# Substitutions in a minibinder for a STAS/SEC14 domain-containing protein

The target is a STAS/SEC14 domain-containing protein from a Deltaproteobacteria bacterium.

Target sequence: MPVSFIEHQGQRILLLDFARIRDPQIVLREIEEARKFIAQQPRRKELLTLADVSKLRFNDDVLKAFRELTKHDEPYEKAAAVFGLTTLGAVAFRANNFMTGGRLKGFEKKDDALKWLLEQAAAKS

Starting binder: QREYRGKIDPDEELELSEEYLQEILEQFERYERGEGPPPISRREFERLKREFEEFLEYLERNQ

This is the structural model for those sequences.
């Protein structure tokens, strides 16, 4: 299952694993599974989510689906980070993120994303 | 912590249509007109727009 809770330094983090998926139809299916899983969580802006997009193949449909997931997830999440972005993917990510209000934070490295999420967990709303 | 200034990775694959790219440009124009803007600063927007325009030039040269 590409969606699971992990624990990092005492903090529960929801991991969305989209890494290395080359078939867009598989990515779209995994995004829908993530949406369904998140829909079962408390709608209290409590989730800390971490999405791995390393080596992910992006196209129009995938980026649109990520925008819809971002919109869906907003009432459930305190903070959301994405990692595995490279130079070209980061531009596409930032443009896509702009279209949904710029709520996500993008990173190249997992450790930087985790550090940022821990900072968000400690921050007052 | 961004990599937008790094070198372009040839293993990175983006299959974006002209229609998708035009959708993004349309949203930039709406923001410039004061219509439905996302909550980012003017400075952040100008940076994104410049980076996206450079991205479009890259795609055109490397089709």
């Amino acid at each position: 299952m590409p969606v699971s809770f992990i624990e990092h330094q005492g903090q529960r983090i929801l991991l969305l694993d989209f890494a290395r998926i080359r078939d867009p139809q598989i990515v779209l299916r995994e995004i829908e599974e993530a949406r369904k899983f998140i829909a079962q969580q408390p709608r209290r802006k409590e989730l800390l989510t971490l999405a791995d997009v390393s080596k992910l193949r992006f196209n129009d449909d995938v980026l649109k689906a990520f925008r819809e997931l971002t919109k869906h997830d907003e009432p459930y999440e305190k903070a959301a980070a994405v990692f595995g972005l490279t130079t070209l993917g980061a531009v596409a990510f930032r443009a896509n993120n702009f279209m949904t209000g710029g709520r996500l934070k993008g990173f190249e490295k997992k450790d930087d994303a985790l550090k940022w999420l821990l900072e968000q967990a400690a921050a007052k709303s | 912590q961004r990599e937008y200034r790094g070198k372009i990775d040839p293993d990175e694959e983006l299959e974006l249509s002209e229609e998708y790219l035009q959708e993004i440009l349309e949203q930039f124009e709406r923001y410039e007109r004061g219509e439905g803007p996302p909550p980012i600063s003017r400075r952040e927007f100008e940076r994104l727009k410049r980076e996206f325009e450079e991205f479009l030039e890259y795609l055109e040269r490397n089709q």

Every structure and outcome here is a model's prediction rather than an experimental finding.

## Valine in place of Ile8

Binder loop residue Ile8 rests against target Leu88. Is the binder predicted to improve with valine here?

Result: It appears so, and this mutant becomes the parent sequence. Val8 still touches target Leu88, so a shorter branched side chain seems sufficient, though the contacts do not explain the gain.

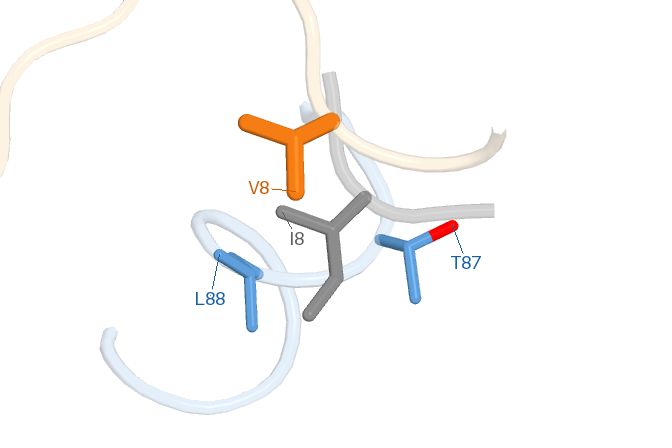
Valine in place of Ile8 near target Thr87 and Leu88, with the old side chain gray, the new one orange and target residues blue. The close-ups each come from a single predicted structure, whose polar contacts are dashed; only those that persist from model to model count as bonds in the text.

## Valine in place of Asp11, phenylalanine of Leu14, tyrosine of Glu51, glutamine of Phe52

In the binder's loop, Asp11 engages target Arg22 and Lys55, while Leu14 touches target Phe58 and Leu88. In its second helix, Glu51 pairs with target Arg94 and Phe52 covers target Ala95. Do these substitutions raise, lower or preserve predicted binding?

Result: They lower it sharply, and the parent sequence stays. No reliable complex emerges. Lost salt bridges and altered hydrophobic packing could both contribute.

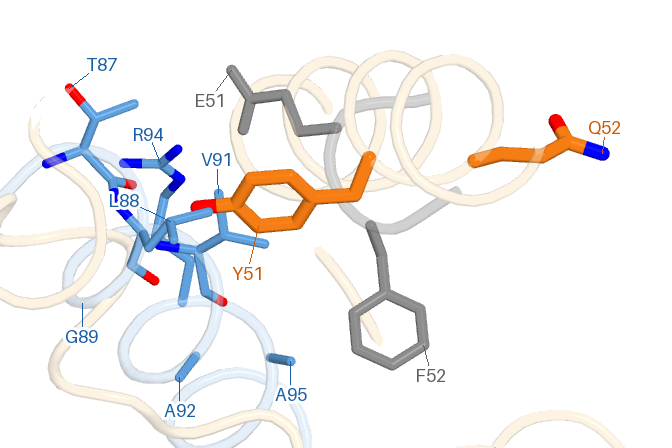
Gln52 and Tyr51, overlaid on the parent's pose near target Val91, Arg94 and Ala95.

## Leucine in place of Lys7, phenylalanine of Tyr20, proline of Gln27, leucine of Phe45

Loop residue Lys7 has no lasting contact here. In the first helix, Tyr20 touches target Asp60 and Leu63 and hydrogen-bonds to target Asn96, while Gln27 meets target Met99. Second-helix Phe45 touches target Phe98. Would this mutant strengthen the modelled grip?

Result: No, it weakens it greatly and is dropped. The model cannot place it confidently. Proline may disrupt the helix, but its effect is not isolated.

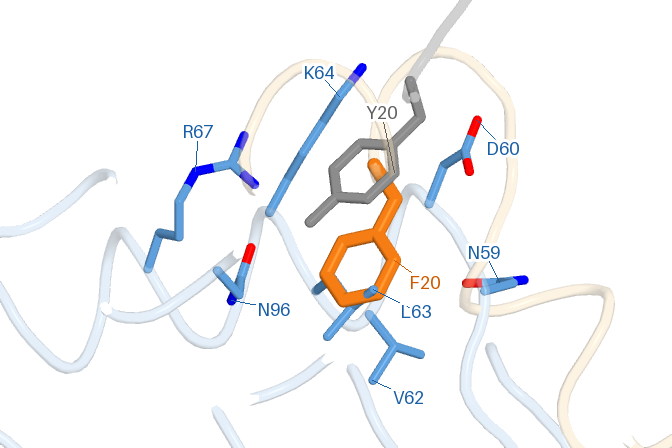
Phe20, overlaid on the parent's pose near target Asp60, Leu63 and Asn96.

## Phenylalanine in place of Leu21

Leu21, in the binder's first helix, makes no consistent target contact. Is complex formation predicted to be favored or disfavored by phenylalanine?

Result: Disfavored, so leucine stays. Phe21 also misses the target, yet binder Tyr20 loses contact with target Asp60 and Asn96, and binder Glu13 stops packing against target Arg57. The larger ring may shift the binder's own packing.

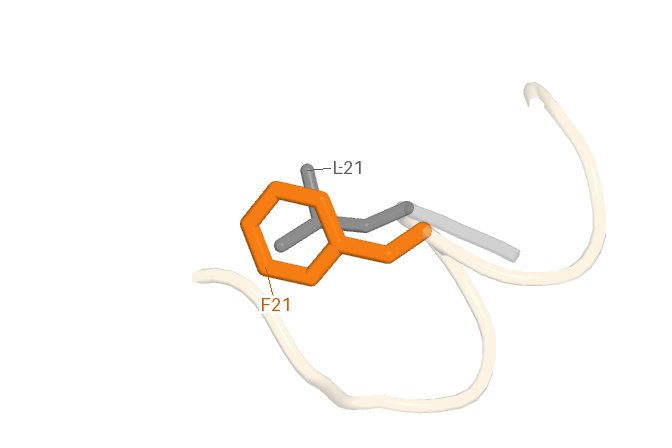
Phenylalanine in place of Leu21, with no target residue close enough to draw.

## Proline in place of Glu23, asparagine of Tyr58

First-helix Glu23 grazes target Lys64, Arg67 and Met99, and second-helix Tyr58 leans on target Leu88. Going by the prediction, would we regret ordering this mutant?

Result: Probably; modelled binding gets much worse, and the parent sequence stands. No dependable binding mode appears. Proline may distort the helix, and asparagine offers little to a hydrophobic partner.

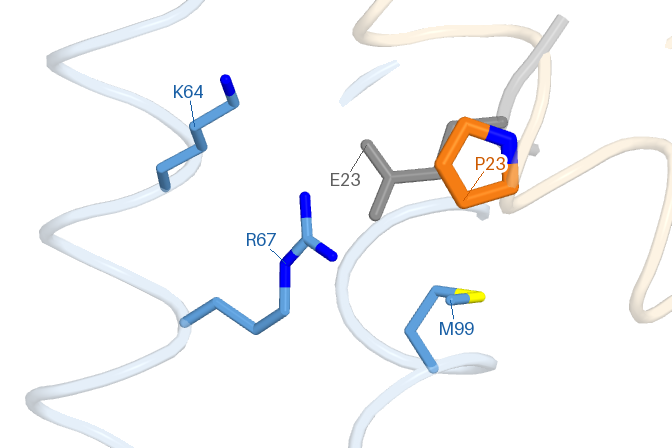
Proline in place of Glu23 near target Lys64, Arg67 and Met99.

## Serine in place of Asp9, serine of Phe28, asparagine of Glu51

Loop residue Asp9 brushes target Thr86, first-helix Phe28 touches target Phe98, and Glu51 forms a salt bridge with target Arg94. What happens to predicted binding with these substitutions?

Result: It gets far weaker, and none is kept. The binder's placement becomes uncertain, perhaps through losing the aromatic contact, the charge pair or both.

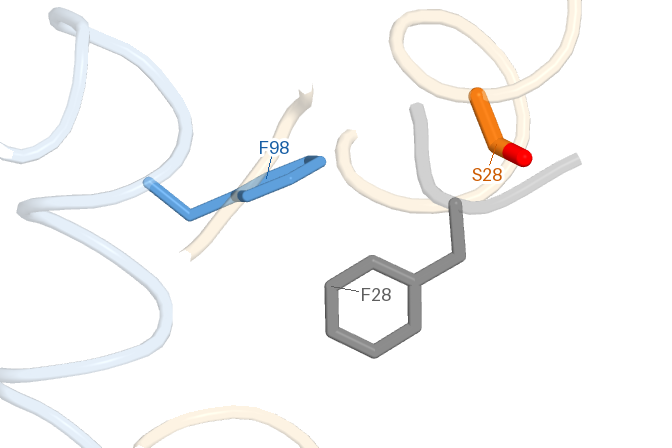
Ser28, overlaid on the parent's pose beside target Phe98.

## Arginine in place of Leu14

The binder's Leu14 lies against target Phe58 and Leu88. Does arginine improve the binder in the model?

Result: It appears not; predicted binding worsens greatly, and leucine remains. This substitution alone leaves no credible complex, probably because a long, charged side chain suits these hydrophobic neighbors poorly.

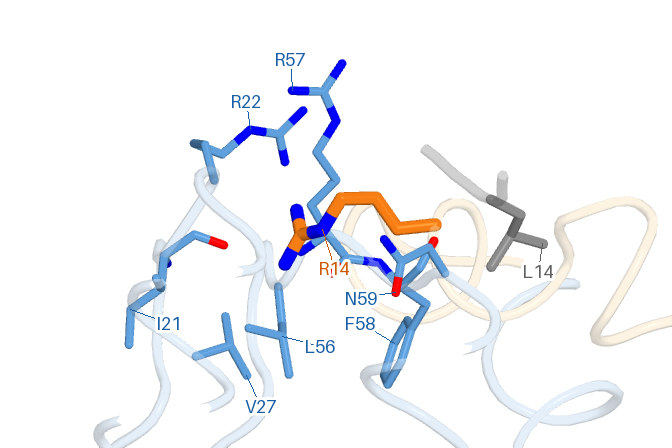
Arg14, overlaid on the parent's pose near target Arg22, Arg57 and Phe58.

## Phenylalanine in place of Gln27

First-helix Gln27 touches target Met99. Does phenylalanine raise, lower or preserve computed binding?

Result: It lowers it, so the parent sequence is retained. Phe27 reaches target Phe98 as well as Met99, but binder Leu48 loses target Ala95. The ring may nudge the helices out of their best fit.

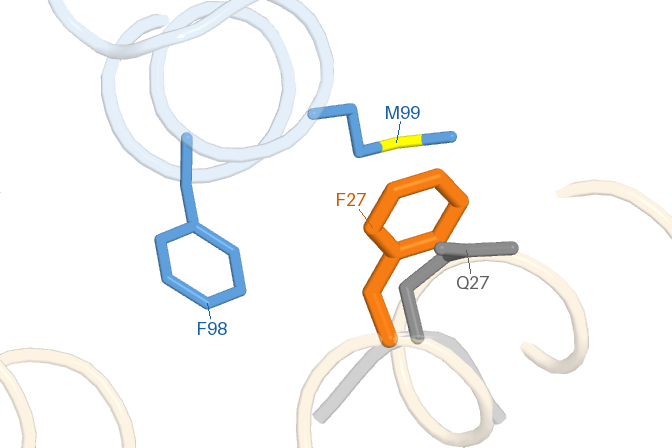
Phenylalanine in place of Gln27 beside target Phe98 and Met99.

## Tryptophan in place of Leu14

Leu14 contacts target Phe58 and Leu88 from the binder's loop. Would tryptophan strengthen the predicted grip?

Result: No, it weakens it and is set aside. Trp14 touches target Phe58, Leu63, Gly89 and Ala92, but not Leu88. Other contacts rearrange, and binder Glu12 loses its hydrogen bond to the target's Gly89 backbone. The ring is probably too bulky.

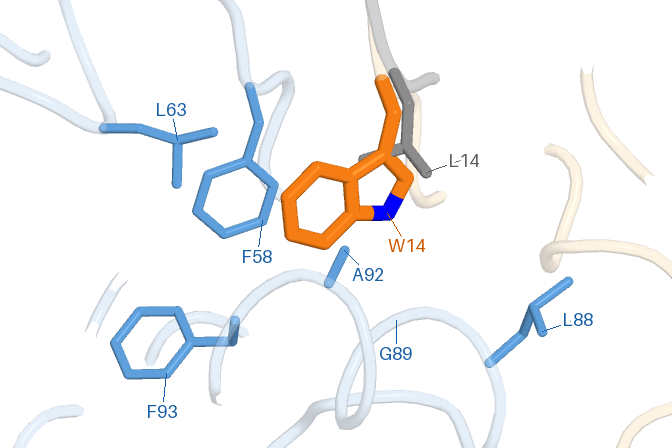
Tryptophan in place of Leu14 among target Phe58, Leu63, Leu88 and Ala92.

## Valine in place of Glu13, valine of Leu14, arginine of Pro38

Glu13 forms salt bridges with target Arg22 and Arg57 and pairs its backbone with target Phe58. Leu14 touches target Phe58 and Leu88, while loop residue Pro38 has no stable contact. Does the model favor or disfavor complex formation with these substitutions?

Result: It favors it, and this mutant becomes the parent sequence. Val13 gives up the salt bridges but keeps the backbone pairing and packing against target Arg57. Val14 retains both partners, and Arg38 gains none. Binder Lys7 and Glu12 gain hydrogen bonds at target Thr87, and Glu12 also at target Leu88. Valines suit extended backbones and may settle the loop, though no substitution is isolated.

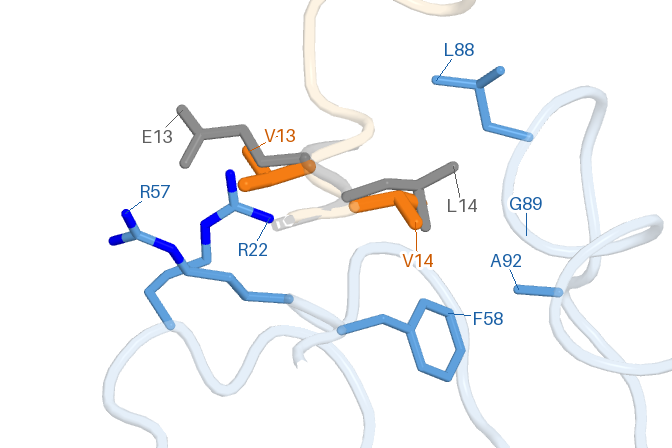
Val13 and Val14 near target Arg57, Phe58 and Leu88.

## Phenylalanine in place of Tyr4, glutamate of Leu16

In the binder's loop, Tyr4 touches target Thr87 and Leu88, and Leu16 touches target Asn59 and Leu63. Would the prediction make us regret ordering this pair?

Result: Probably; computed binding falls steeply, and neither is kept. The model finds no convincing arrangement. A charge beside target Leu63 seems a likelier cause than the missing hydroxyl.

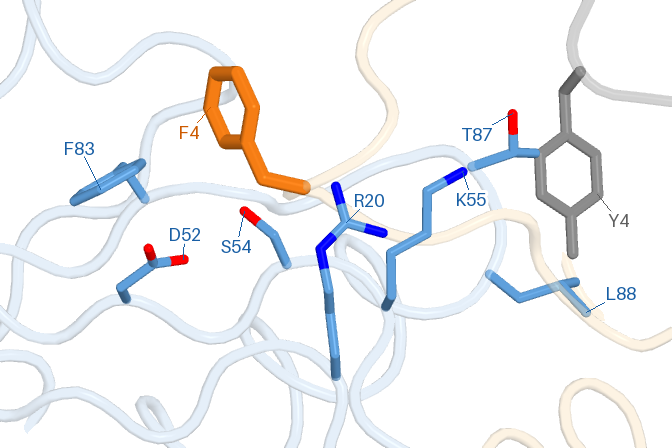
Phe4, overlaid on the parent's pose near target Thr87 and Leu88.

## Glutamine in place of Asp11, valine of Glu23

Asp11 pairs with target Lys55 and hydrogen-bonds through its backbone to target Arg22. Glu23 pairs with target Arg67 and touches target Met99. What happens to modelled binding with this mutant?

Result: It becomes much weaker, and the parent sequence stays. No trustworthy complex forms. Both substitutions remove an acid facing a basic residue, and valine is a poor helix former, so either could be responsible.

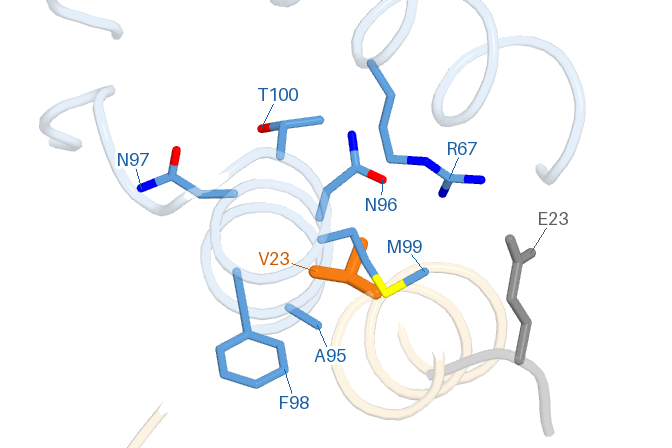
Val23, overlaid on the parent's pose near target Arg67 and Met99.

## Leucine in place of Glu23, glutamine of Glu51

These helical glutamates form salt bridges with target Arg67 and Arg94, respectively, and Glu23 also touches target Met99. Is the binder predicted to improve with these substitutions?

Result: It appears not; binding worsens in the model, and both glutamates stay. Leu23 keeps only target Met99, and Gln51 hydrogen-bonds to target Arg94. Binder Leu16 and Tyr20 also lose packing. Neutral contacts seem not to make up for the charge pairs.

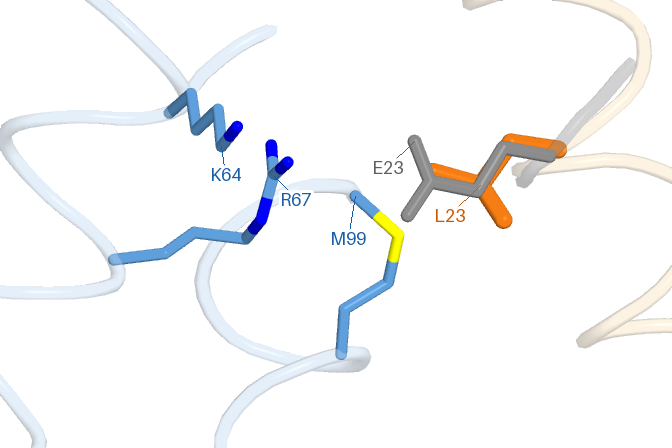
Leucine in place of Glu23 near target Lys64, Arg67 and Met99.

## Phenylalanine in place of Tyr4, phenylalanine of Tyr31, leucine of Glu53, leucine of Phe55

Tyr4 touches target Thr87 and Leu88, and first-helix Tyr31 touches target Phe98. In the second helix, Glu53 has no regular partner, while Phe55 meets target Leu88 and Val91. Do these substitutions raise, lower or preserve predicted binding?

Result: They raise it, giving a new parent sequence. Phe4 touches target Thr87 and Val91, Phe31 and Leu55 keep their partners, and Leu53 has none. Binder Glu51 and Phe52 gain target Val91, and binder Ile24 gains target Met99, though binder Leu16 loses target Leu63. The helices may seat more closely, but the credit cannot be divided.

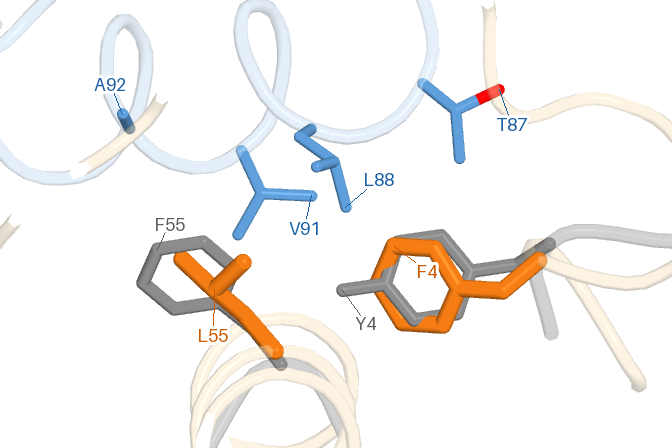
Phe4 and Leu55 near target Thr87, Leu88 and Val91.

## Lysine in place of Leu56

Second-helix Leu56 has no persistent target contact. Would lysine strengthen the computed grip?

Result: Yes, it strengthens predicted binding and is carried forward. Lys56 also stays off the target. Binder Leu16 regains target Leu63 and binder Leu55 reaches target Ala92, while binder Phe52 loses target Val91. The benefit seems indirect, perhaps because lysine tolerates solvent better.

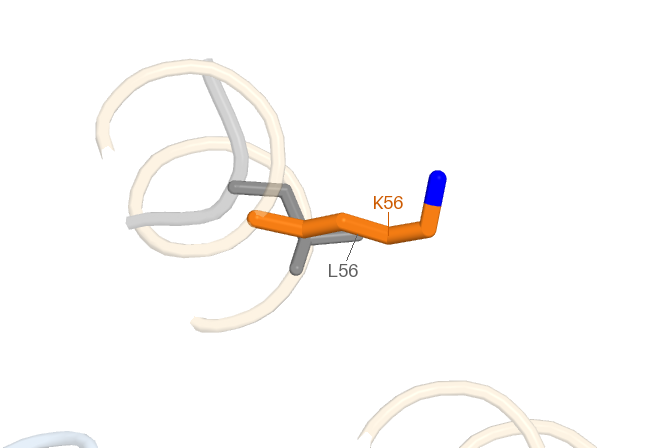
Lysine in place of Leu56, with no target residue near enough to show.

## Alanine in place of Phe4, isoleucine of Gln27, arginine of Phe28

Phe4 covers target Thr87, Leu88 and Val91, Gln27 touches target Met99, and Phe28 meets target Phe98. Is modelled complex formation favored or disfavored by these substitutions?

Result: Strongly disfavored, so the parent sequence remains. The mutant has no well-defined placement. Removing aromatic rings from both hydrophobic patches is a plausible cause.

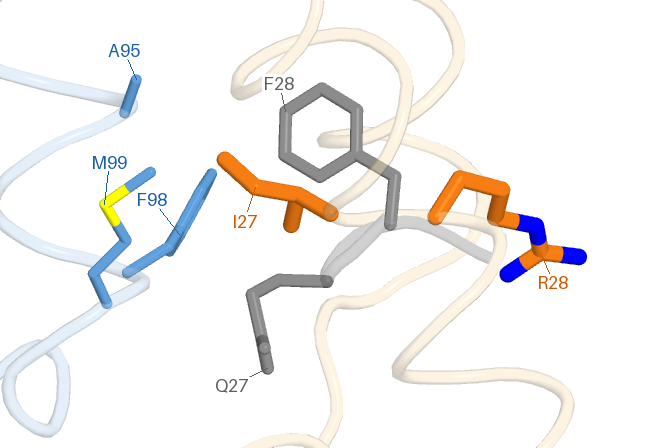
Ile27 and Arg28, overlaid on the parent's pose near target Ala95, Phe98 and Met99.

## Phenylalanine in place of Tyr20, glutamate of Gln27

Tyr20 lies against target Asp60, Leu63 and Lys64 and hydrogen-bonds to target Arg67 and Asn96. Gln27 touches target Met99. Judging by the model, would we regret ordering this mutant?

Result: No, predicted binding improves, and it becomes the parent sequence. Phe20 loses the hydrogen bonds but keeps the packing and extends it to target Arg67. Glu27 touches target Phe98 and Met99. The hydroxyl seems dispensable, suggesting that the earlier Phe20 mutant suffered from its other substitutions.

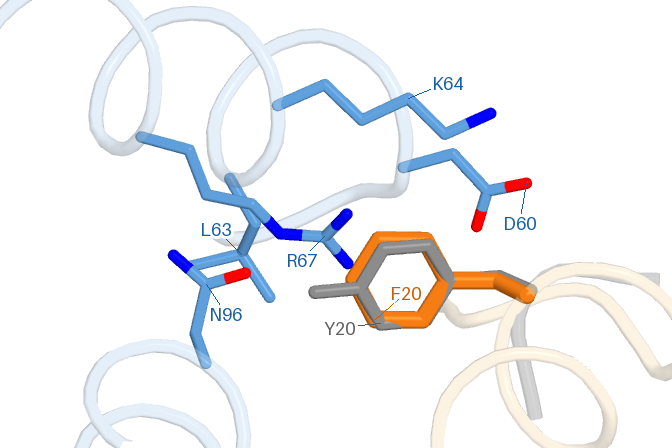
Phenylalanine in place of Tyr20 among target Asp60, Leu63, Lys64, Arg67 and Asn96.

## Leucine in place of Phe20, leucine of Phe31

Phe20 spans target Asp60, Leu63, Lys64 and Arg67, while Phe31 touches target Phe98. What happens to predicted binding with both leucines?

Result: It gets far weaker, and both rings stay. Leu20 reaches only target Asp60 and Leu63, while Leu31 keeps target Phe98. Elsewhere, some contacts appear, but binder Val8 loses target Leu88 and binder Leu48 loses target Ala95. Leucine may be too small at position 20, although position 31 could contribute.

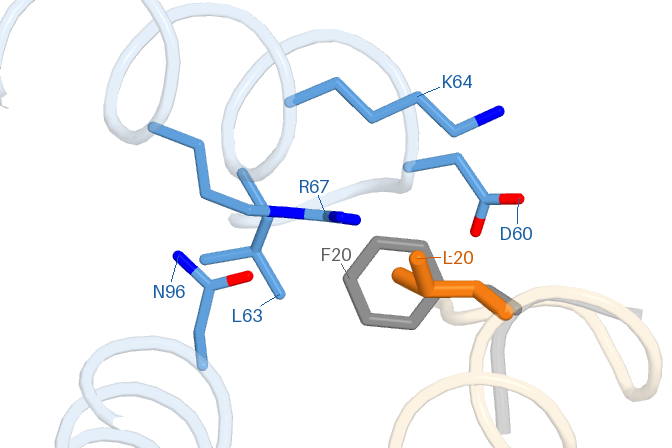
Leucine in place of Phe20 near target Asp60, Leu63, Lys64 and Arg67.

## What the predictions favor for this target

The best design is the mutant that introduces Phe20 and Glu27. It has a confidently modelled interface and is predicted to bind far better than the starting binder.

Final binder: QREFRGKVDPDEVVELSEEFLQEILEEFERFERGEGPRPISRREFERLKREFLELKEYLERNQ

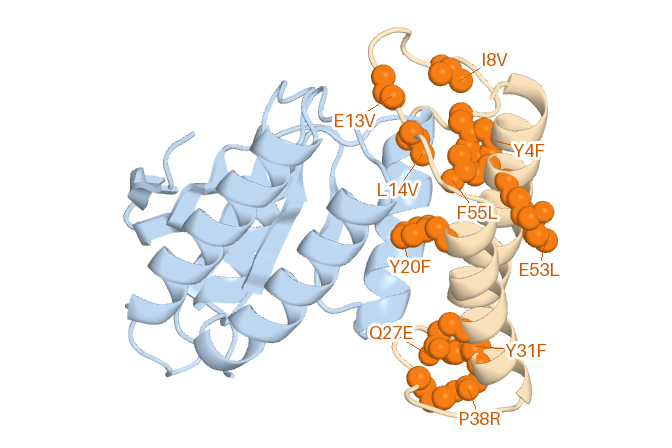
The whole final complex, with the target pale blue, the binder pale orange and side chains that differ from the start as orange spheres.

The predictions favor a binder loop whose residues 13 and 15 pair backbones with target Phe58, with Glu12 hydrogen-bonding along target Thr86 to Gly89. Position 14 suits a compact hydrophobic side chain, such as valine or leucine, rather than arginine or tryptophan. Binder Val8, Leu55 and Tyr58 help cover target Leu88, and binder Leu16 meets target Leu63.

On the helices, the predictions favor an aromatic ring at position 20 and hydrophobic cover for target Phe98 from binder Phe28, Phe31, Ile40, Phe45 and Leu48. Acids at binder positions 11, 23 and 51 complement target Lys55, Arg67 and Arg94. Every mutant lacking one of them fares worse, although each carries other substitutions too.

The predictions argue against phenylalanine at positions 21 and 27 and, less directly, against helical prolines, a charge at position 16 and the loss of aromatic rings at positions 4, 20 and 28. Positions away from the target also deserve attention, as the modelled gain from Lys56 shows.